# Substitutions in a nanobody against nucleoid-associated protein LA_4332

The target is nucleoid-associated protein LA_4332, from Leptospiraceae.

Target sequence: MFDKIKNFSEILSNMGSFREKMEEVKKRIASIRVVGDAGAGMVTVTASGEGQITNVFINKQLFDADDNKMLEDLVMAATNDALKKAKEATAYEFQSASGGLDFSEISKMFGGKFG

Starting nanobody, numbered sequentially along the chain: EVQLVESGGGLVQAGDSLRLSCTASGRSISRSAMAWFRQAPGKEREFVSVIMTINGLADYADSVRGRFSISADSAKNTVYLQMNSLKPEDTAVYYCAVGLKPYILPSDLERTMDHWGQGTQVTVSS

The two are predicted to dock like this:
Amino acid sequence: MFDKIKNFSEILSNMGSFREKMEEVKKRIASIRVVGDAGAGMVTVTASGEGQITNVFINKQLFDADDNKMLEDLVMAATNDALKKAKEATAYEFQSASGGLDFSEISKMFGGKFG
Amino acid sequence: EVQLVESGGGLVQAGDSLRLSCTASGRSISRSAMAWFRQAPGKEREFVSVIMTINGLADYADSVRGRFSISADSAKNTVYLQMNSLKPEDTAVYYCAVGLKPYILPSDLERTMDHWGQGTQVTVSS
Repeated sequence: MFDKIKNFSEILSNMGSFREKMEEVKKRIASIRVVGDAGAGMVTVTASGEGQITNVFINKQLFDADDNKMLEDLVMAATNDALKKAKEATAYEFQSASGGLDFSEISKMFGGKFG
Repeated sequence: EVQLVESGGGLVQAGDSLRLSCTASGRSISRSAMAWFRQAPGKEREFVSVIMTINGLADYADSVRGRFSISADSAKNTVYLQMNSLKPEDTAVYYCAVGLKPYILPSDLERTMDHWGQGTQVTVSS
């Protein structure tokens, strides 16, 4: 009986610690900032680790070119670059933070869906 | 191998200005996070300023905001810290650092720095 009670307490403690770690990881991810660019920095887009665009910069020279299609293409390219970088940064920081977590325990909790 | 060399430190009086330089070798800083940190005697190293060199986006510690200005010259592979209205509390060894990751993590910026300079002493007398 005491061994079952001890094992149950350990399971509950590990789940609580996992939740706390996951909340810490979410906060770190939300604080991530990336800068995507296109046209060698003529358009830059800043994004958070959660994928929110927080700043767009467009060099005035692009307005002087009077080419709406080029501007639209560069904004799209810079935005996609920022989103790609945010996804990569988020994955890296999640992996780094989970380095202290037991992946076998994580996999069991989610039915092996971390694949 | 990335190497960072700080210069421009010295002894100045309160109210003076000083400009620190940090020149990188071994890699271009054109797409990097460049930062200044400082460590006063008996204190932990603290963040001073950071710049994303691609677009000049900069941020500052509250204690220096409005007095210090960070800038970069990618052609010279150099970042600068202009320090105005210096106070005795600004006395510290100032370290330049570079983050080569494509992102910054403001909540733990020091951990994301990949290379550090040796530091330059700034002393502000009253």

Every structure and outcome here reflects how a prediction model sees the interface, and none comes from a laboratory measurement.

## 1. I54G

In the binder's CDR2, I54 rests against target V35 and D37. What happens if it becomes glycine?

The modelled interface deteriorates sharply, and the nanobody no longer has a reliable placement on the target. Glycine removes the whole side chain and loosens the backbone, so the likely cost is lost hydrophobic cover over V35, perhaps with a floppier loop. I54 stays.

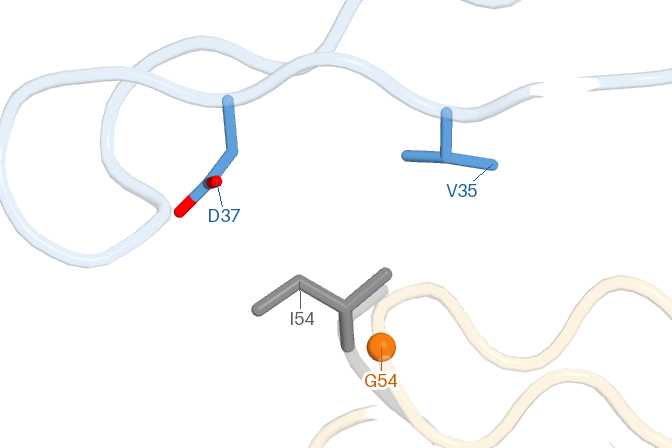
I54G beside target V35 and D37, with the old side chain in gray, the new one in orange and target residues in blue. Here and below, any dashes link polar atoms that lie close in one sampled model; a bond that most other predictions lack is treated as absent in the text.

## 2. Y103I

Y103, in the binder's CDR3, touches target I32, V34, A89 and E93, and hydrogen-bonds to E93. How does isoleucine fare in its place?

The substitution is predicted to be deleterious and is dropped. The variant cannot be positioned with confidence, so its contacts are unknown. A short side chain that branches next to the backbone may be the wrong shape to span the target's strand at V34 and its helix at A89.

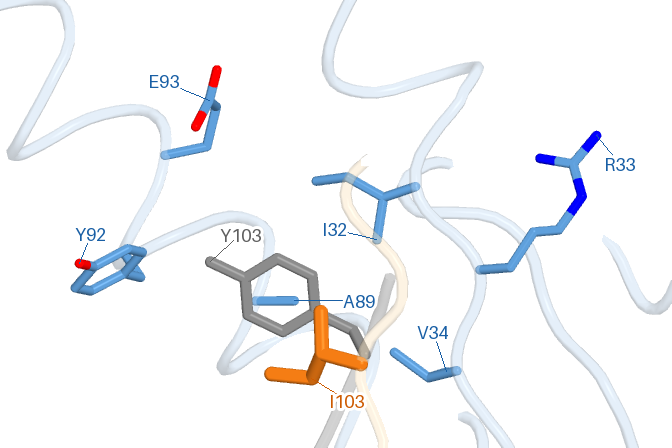
Y103I among target I32, R33, V34, A89, Y92 and E93.

## 3. I104V and D108Y

Binder I104 lies against target R33 and shares a backbone hydrogen bond with it, while binder D108 only grazes target R28. What follows from putting valine at 104 and tyrosine at 108?

Predicted affinity decreases greatly, and no dependable pose emerges. Valine may offer R33 too little surface, or tyrosine may fit poorly where a small acid sat near an arginine. The two effects cannot be separated, and neither substitution is kept.

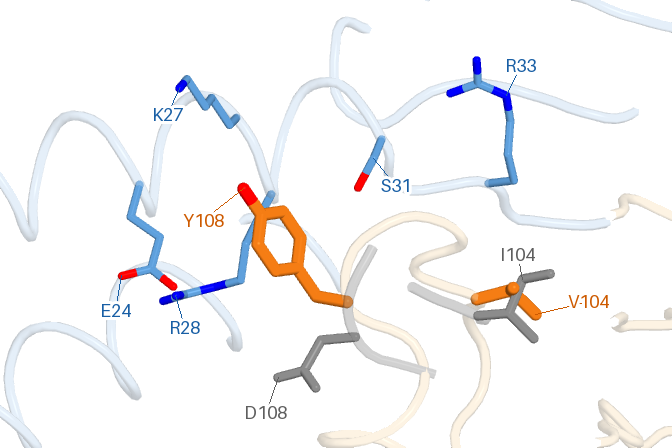
I104V and D108Y with target E24, K27, R28, S31 and R33.

## 4. L105F

The binder's L105 sits among target R28, S31, I32 and E93. What does a phenylalanine ring do here?

It is expected to hurt, and the starting design remains the best design so far. The binding geometry becomes uncertain. Phenylalanine is still hydrophobic, which suggests that its bulk or rigid shape is what suits this site poorly.

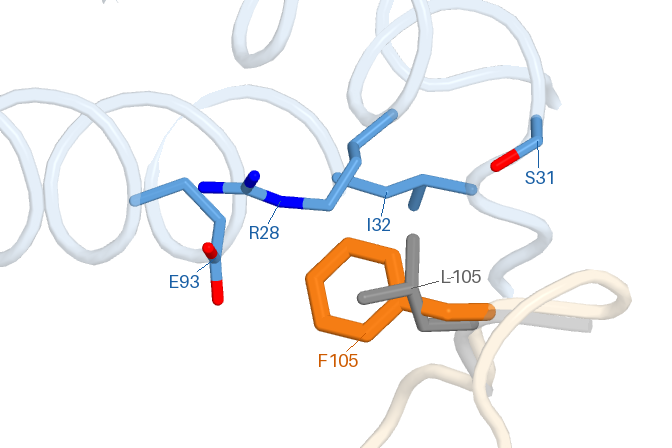
L105F with target R28, S31, I32 and E93.

## 5. I54H

Binder I54 still contacts target V35 and D37. How does histidine compare?

The modelled interface deteriorates badly, leaving no trustworthy arrangement of the two chains, and I54 is retained. Together with the glycine result, this suggests that simply occupying the position is insufficient: a flat, polar ring is probably a poor partner for V35.

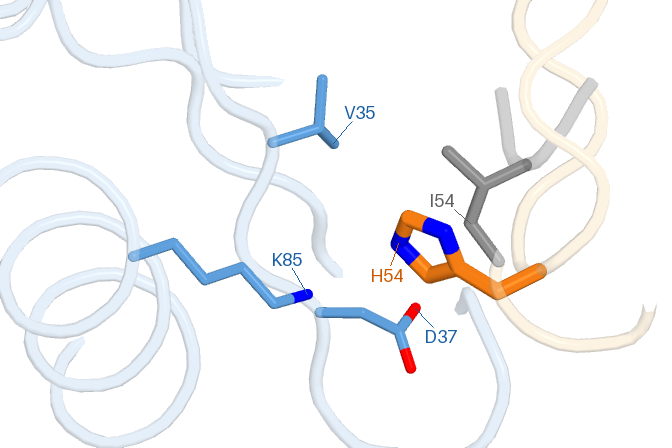
I54H near target V35, D37 and K85.

## 6. L105I

Isoleucine has the same atoms as leucine but branches closer to the backbone. What happens when it replaces binder L105, against target R28, S31, I32 and E93?

Predicted affinity increases, and L105I is carried forward. I105 touches R28, I32 and E93 but no longer S31, and the neighboring binder P106 gains a contact with target R33. Branching near the backbone favors extended conformations, so it may help this part of CDR3 lie along the target's strand.

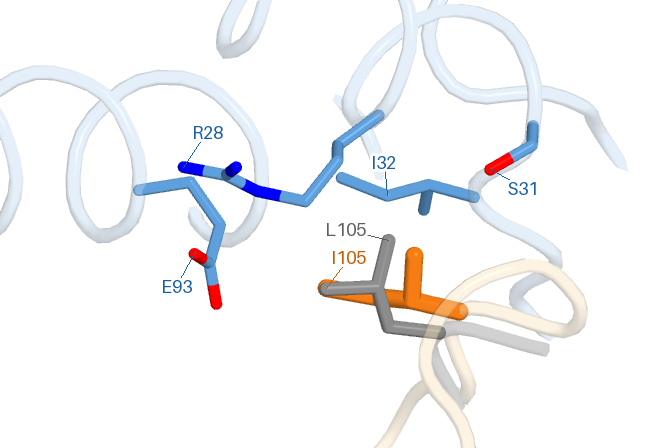
L105I with target R28, S31, I32 and E93.

## 7. I54L and S107G

On the binder, I54 meets target V35 and D37, and S107 hydrogen-bonds to target S31. What is the effect of leucine at 54 together with glycine at 107?

The pair is predicted to be about neutral, so the best design so far still carries only L105I. L54 keeps both contacts, whereas G107 has no lasting contact with the target. Binder N55 picks up packing against target V35 and a hydrogen bond to T46. Leucine seems an acceptable aliphatic stand-in at 54, although a gain at one position could be masking a loss at the other.

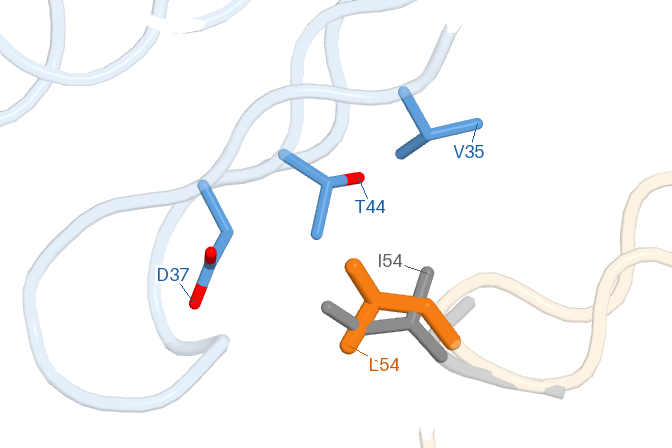
I54L beside target V35, D37 and T44.

## 8. P106K

Binder P106 now touches target S31 and R33. How does the design respond to lysine at this position?

The modelled interface improves, and P106K joins L105I. K106 still touches both residues and adds a backbone-to-backbone hydrogen bond with S31. Binder S107 also gains a backbone hydrogen bond to S31, while I105 loses its contact with target I32.

Proline has no backbone NH and restricts the chain, so replacing it plausibly lets the backbones pair further. That seems to outweigh bringing a positive charge close to R33, and the benefit may owe little to lysine itself.

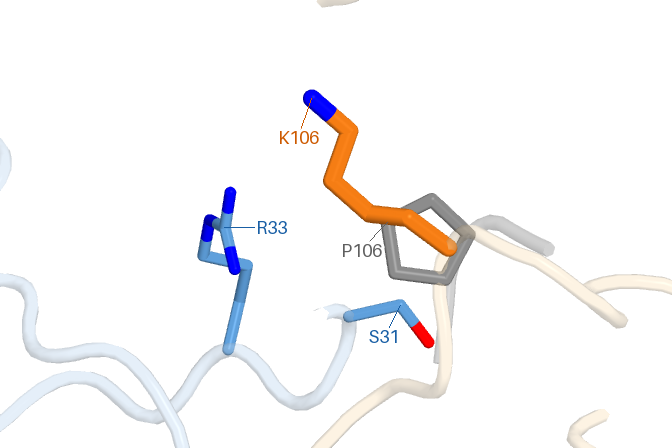
P106K with target S31 and R33.

## 9. L57M and Y103M

L57 in the binder's CDR2 touches the target's N55. Binder Y103 contacts target I32, V34, A89 and E93, with a hydrogen bond to the last. What if both binder residues become methionine?

Together they are predicted to be beneficial, and both are kept. M57 rests on target T46, and M103 on V34 and A89, without the bond to E93. Binder P102 gains a backbone-to-backbone hydrogen bond with target V35 and contact with K85, and K106 gains a further backbone hydrogen bond to S31. A salt bridge between binder D108 and target R28 disappears.

A slim, flexible methionine at 103 may reach the hydrophobic patch while letting the loop settle closer to the strand. This step alone cannot divide the credit between the substitutions.

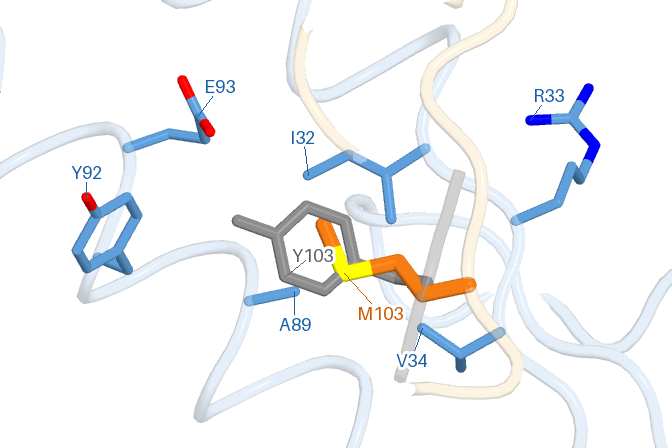
Y103M among target I32, R33, V34, A89, Y92 and E93.

## 10. M103Y

Binder M103 lies on target V34 and A89. What happens if tyrosine returns while M57 stays?

Predicted affinity decreases, so M103 is retained. Y103 recovers its contacts with I32 and E93, including the hydrogen bond, and binder D108 again pairs with target R28. However, the backbone bonds that P102 and K106 gained in the previous step vanish. Binder R111 also stops packing against E93, and binder R31 comes near the like-charged target K85.

This reversal isolates position 103 and shows that methionine contributes in the model. Backbone pairing appears to be worth more than tyrosine's extra contacts. Since isoleucine also fares poorly, an unbranched shape probably matters as well as hydrophobicity.

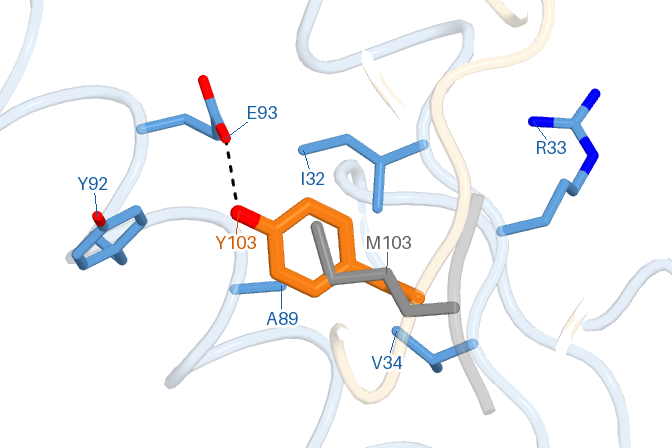
M103Y among target I32, R33, V34, A89, Y92 and E93.

## 11. I104L

Binder I104 engages target R33 through both packing and a backbone hydrogen bond. How does its isomer leucine fare?

Leucine is expected to hurt and is not adopted. L104 preserves the backbone bond but loses the packing. Isoleucine's shape probably fits better against the hydrocarbon stretch of the arginine side chain.

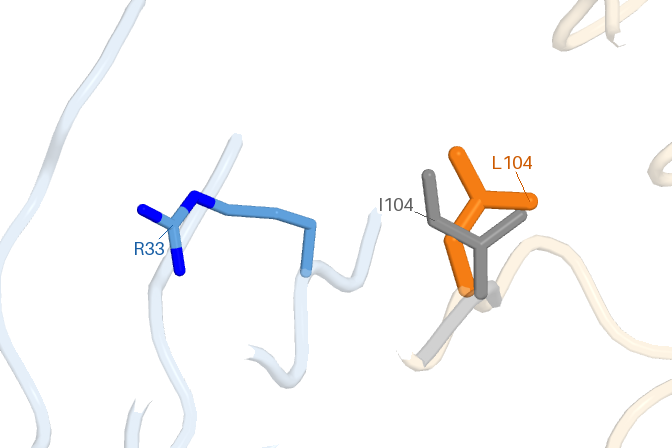
I104L beside target R33.

## 12. I54V and N55Y

In the best design so far, binder I54 touches target V35, D37, G41 and T44, and binder N55 both touches and hydrogen-bonds to T44. What do valine at 54 and tyrosine at 55 do?

They are predicted to be strongly deleterious, with no convincing pose, and both are dropped. Valine may be too short to cover the patch, and tyrosine may be too large to keep asparagine's close polar contact. Either or both could be responsible.

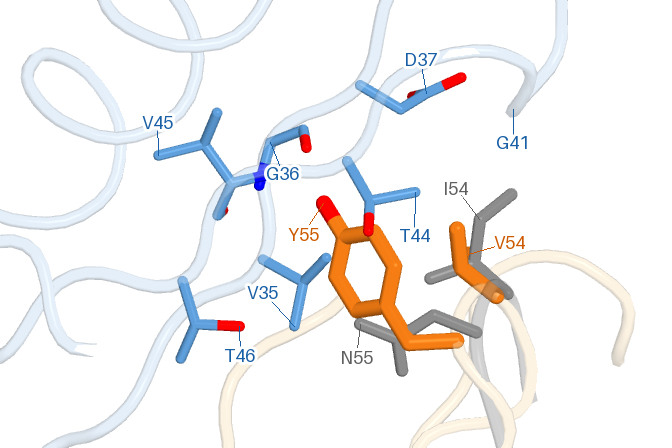
N55Y and I54V, laid onto the earlier design's pose, with target V35, G36, D37, G41, T44, V45 and T46.

## 13. G99R

G99, near the start of the binder's CDR3, makes no consistent contact with the target. What happens when it becomes arginine?

The modelled interface deteriorates, and glycine stays. R99 finds no steady partner on the target either. Binder R111 loses its salt bridge and packing with target E93 and is no longer close to R28, which now pairs with binder D108. The effect seems indirect: a large, charged side chain may reshape the loop and displace R111.

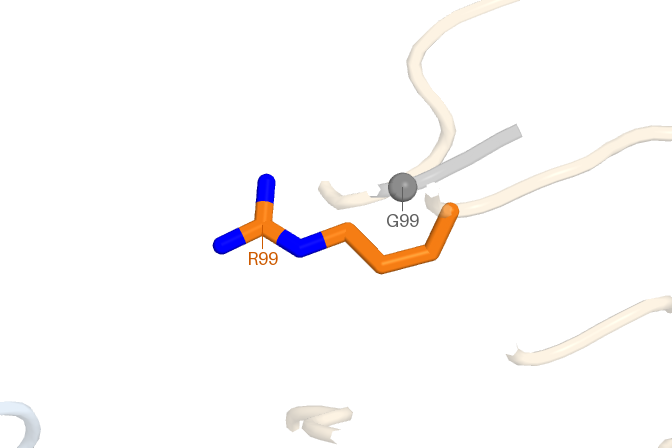
G99R, with no target residue near enough to be drawn.

## 14. P102L and D108E

Binder P102 shares a backbone hydrogen bond with target V35 and leans on K85, while binder D108 has no stable target contact. What comes of leucine at 102 and glutamate at 108?

Predicted affinity decreases steeply, the complex cannot be modelled with confidence, and neither substitution is kept. Proline's ring may hold the backbone in position for V35, which makes P102L the more obvious suspect, but a contribution from D108E cannot be excluded.

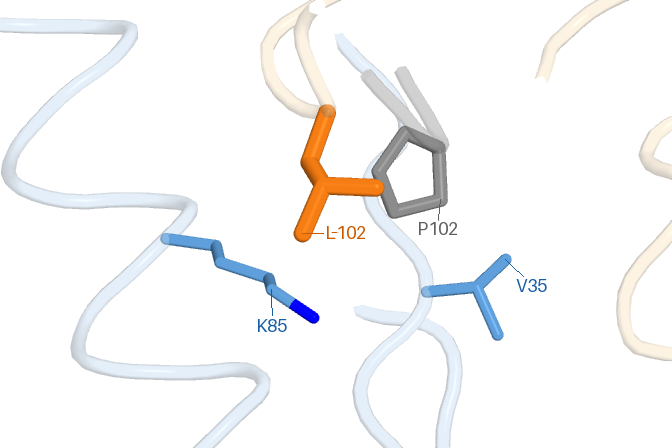
P102L, laid onto the earlier design's pose, with target V35 and K85.

## 15. K101S and I104L

Binder K101 has no persistent contact with the target, and I104 packs and pairs with target R33. How does serine at 101 combine with leucine at 104?

The combination is expected to hurt greatly and is discarded. No reliable pose remains to inspect. I104L is already unfavorable alone, and the larger loss here hints that K101 matters too, perhaps by supporting the loop, though its contacts offer no explanation.

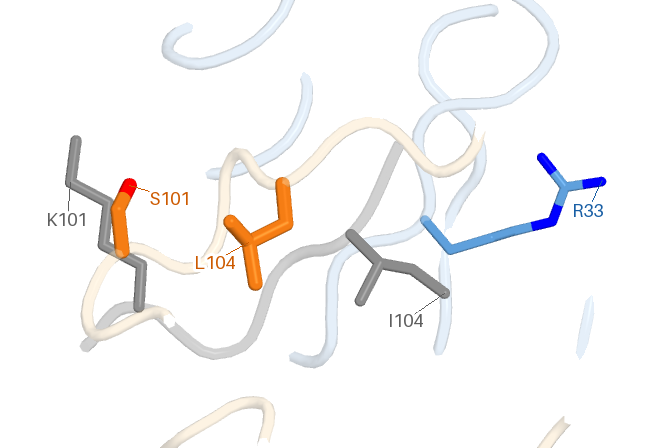
I104L and K101S, laid onto the earlier design's pose, with target R33.

## 16. R111Y

Binder R111 forms a salt bridge with target E93 and lies against both E93 and the like-charged R28. What if uncharged tyrosine takes its place?

The modelled interface deteriorates severely, and the nanobody's placement becomes uncertain. Tyrosine removes any repulsion from R28 but cannot form the salt bridge, which is probably the more important interaction. That reading agrees with G99R, where the bridge is also lost. R111 stays.

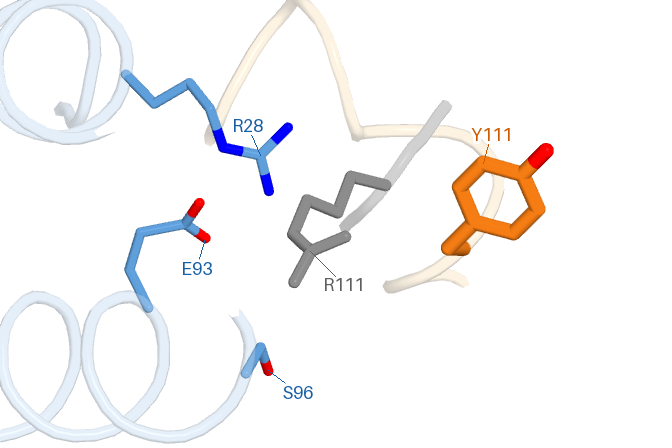
R111Y with target R28, E93 and S96.

## 17. I105L

In the best design so far, binder I105 contacts target R28, E93 and, once again, I32. How does the original leucine perform in this altered loop?

The reversal is predicted to be strongly deleterious, so I105 is retained. L105 touches only R28. Binder R111 gains a hydrogen bond to target S96 but stops packing on E93. The loss is larger than the gain in step 6, suggesting that the remodelled loop depends more heavily on isoleucine's shape.

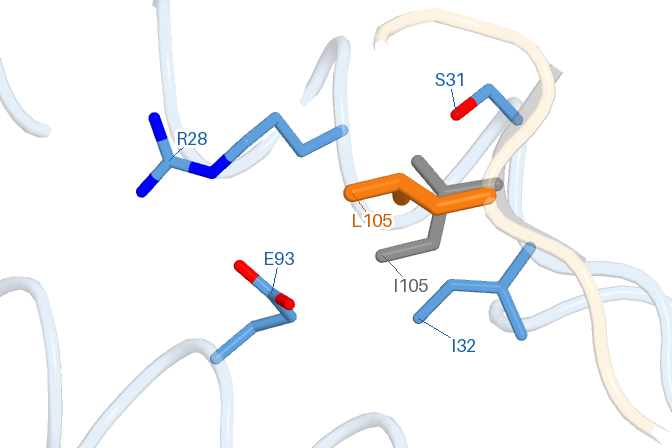
I105L with target R28, S31, I32 and E93.

## 18. I104F

Binder I104 lies against target R33, with their backbones hydrogen-bonded. What does phenylalanine do here?

Predicted affinity decreases markedly, and the substitution is dropped. F104 keeps both interactions with R33, and the only contact lost is the packing of binder R111 on target E93. The ring may disturb the loop, but the contacts do not account for so large an effect.

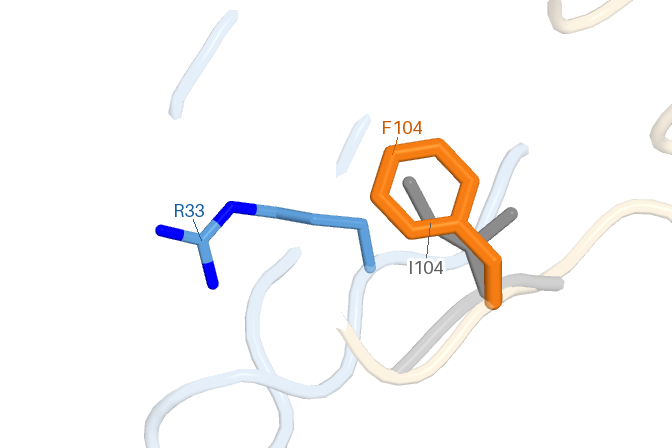
I104F beside target R33.

## The final design and what the target wants

The best design overall comes from step 9 and carries L57M, Y103M, L105I and P106K. Its modelled interface is much improved over the start and is predicted with moderate confidence.

Final sequence: EVQLVESGGGLVQAGDSLRLSCTASGRSISRSAMAWFRQAPGKEREFVSVIMTINGMADYADSVRGRFSISADSAKNTVYLQMNSLKPEDTAVYYCAVGLKPMIIKSDLERTMDHWGQGTQVTVSS

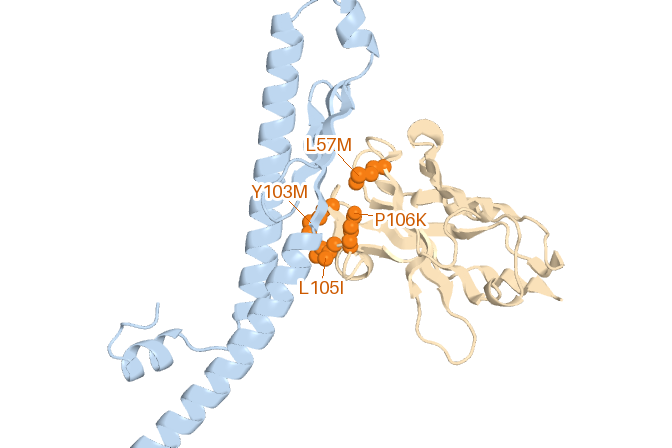
The final complex, with the target in pale blue, the binder in pale orange and side chains that differ from the start as orange spheres.

The predictions favor a CDR3 that pairs its backbone with the target from S31 to V35: binder P102 with V35, I104 with R33 and K106 with S31. Binder S107 adds hydrogen bonds to S31. Along this stretch they prefer flexible methionine at 103, against target V34 and A89, and isoleucine at both 104 and 105. Lysine does better than proline at 106, probably because it frees the backbone to bond.

On either side, they favor an aliphatic residue of isoleucine's or leucine's size at binder position 54, over target V35, and arginine at 111, paired with target E93. The final model also places binder R31 in a salt bridge with target D37, M52 on V35, N55 on T44 and M57 on T46, although no step tests these individually.

The predictions argue against glycine or histidine at 54, arginine at 99, isoleucine or tyrosine at 103, leucine or phenylalanine at 104 and 105, and tyrosine at 111. Changes to binder N55, K101, P102 and D108 call for caution, though they are tested only in pairs. On this target, side chains that allow close backbone pairing appear to be favored over bulkier ones with more contacts of their own.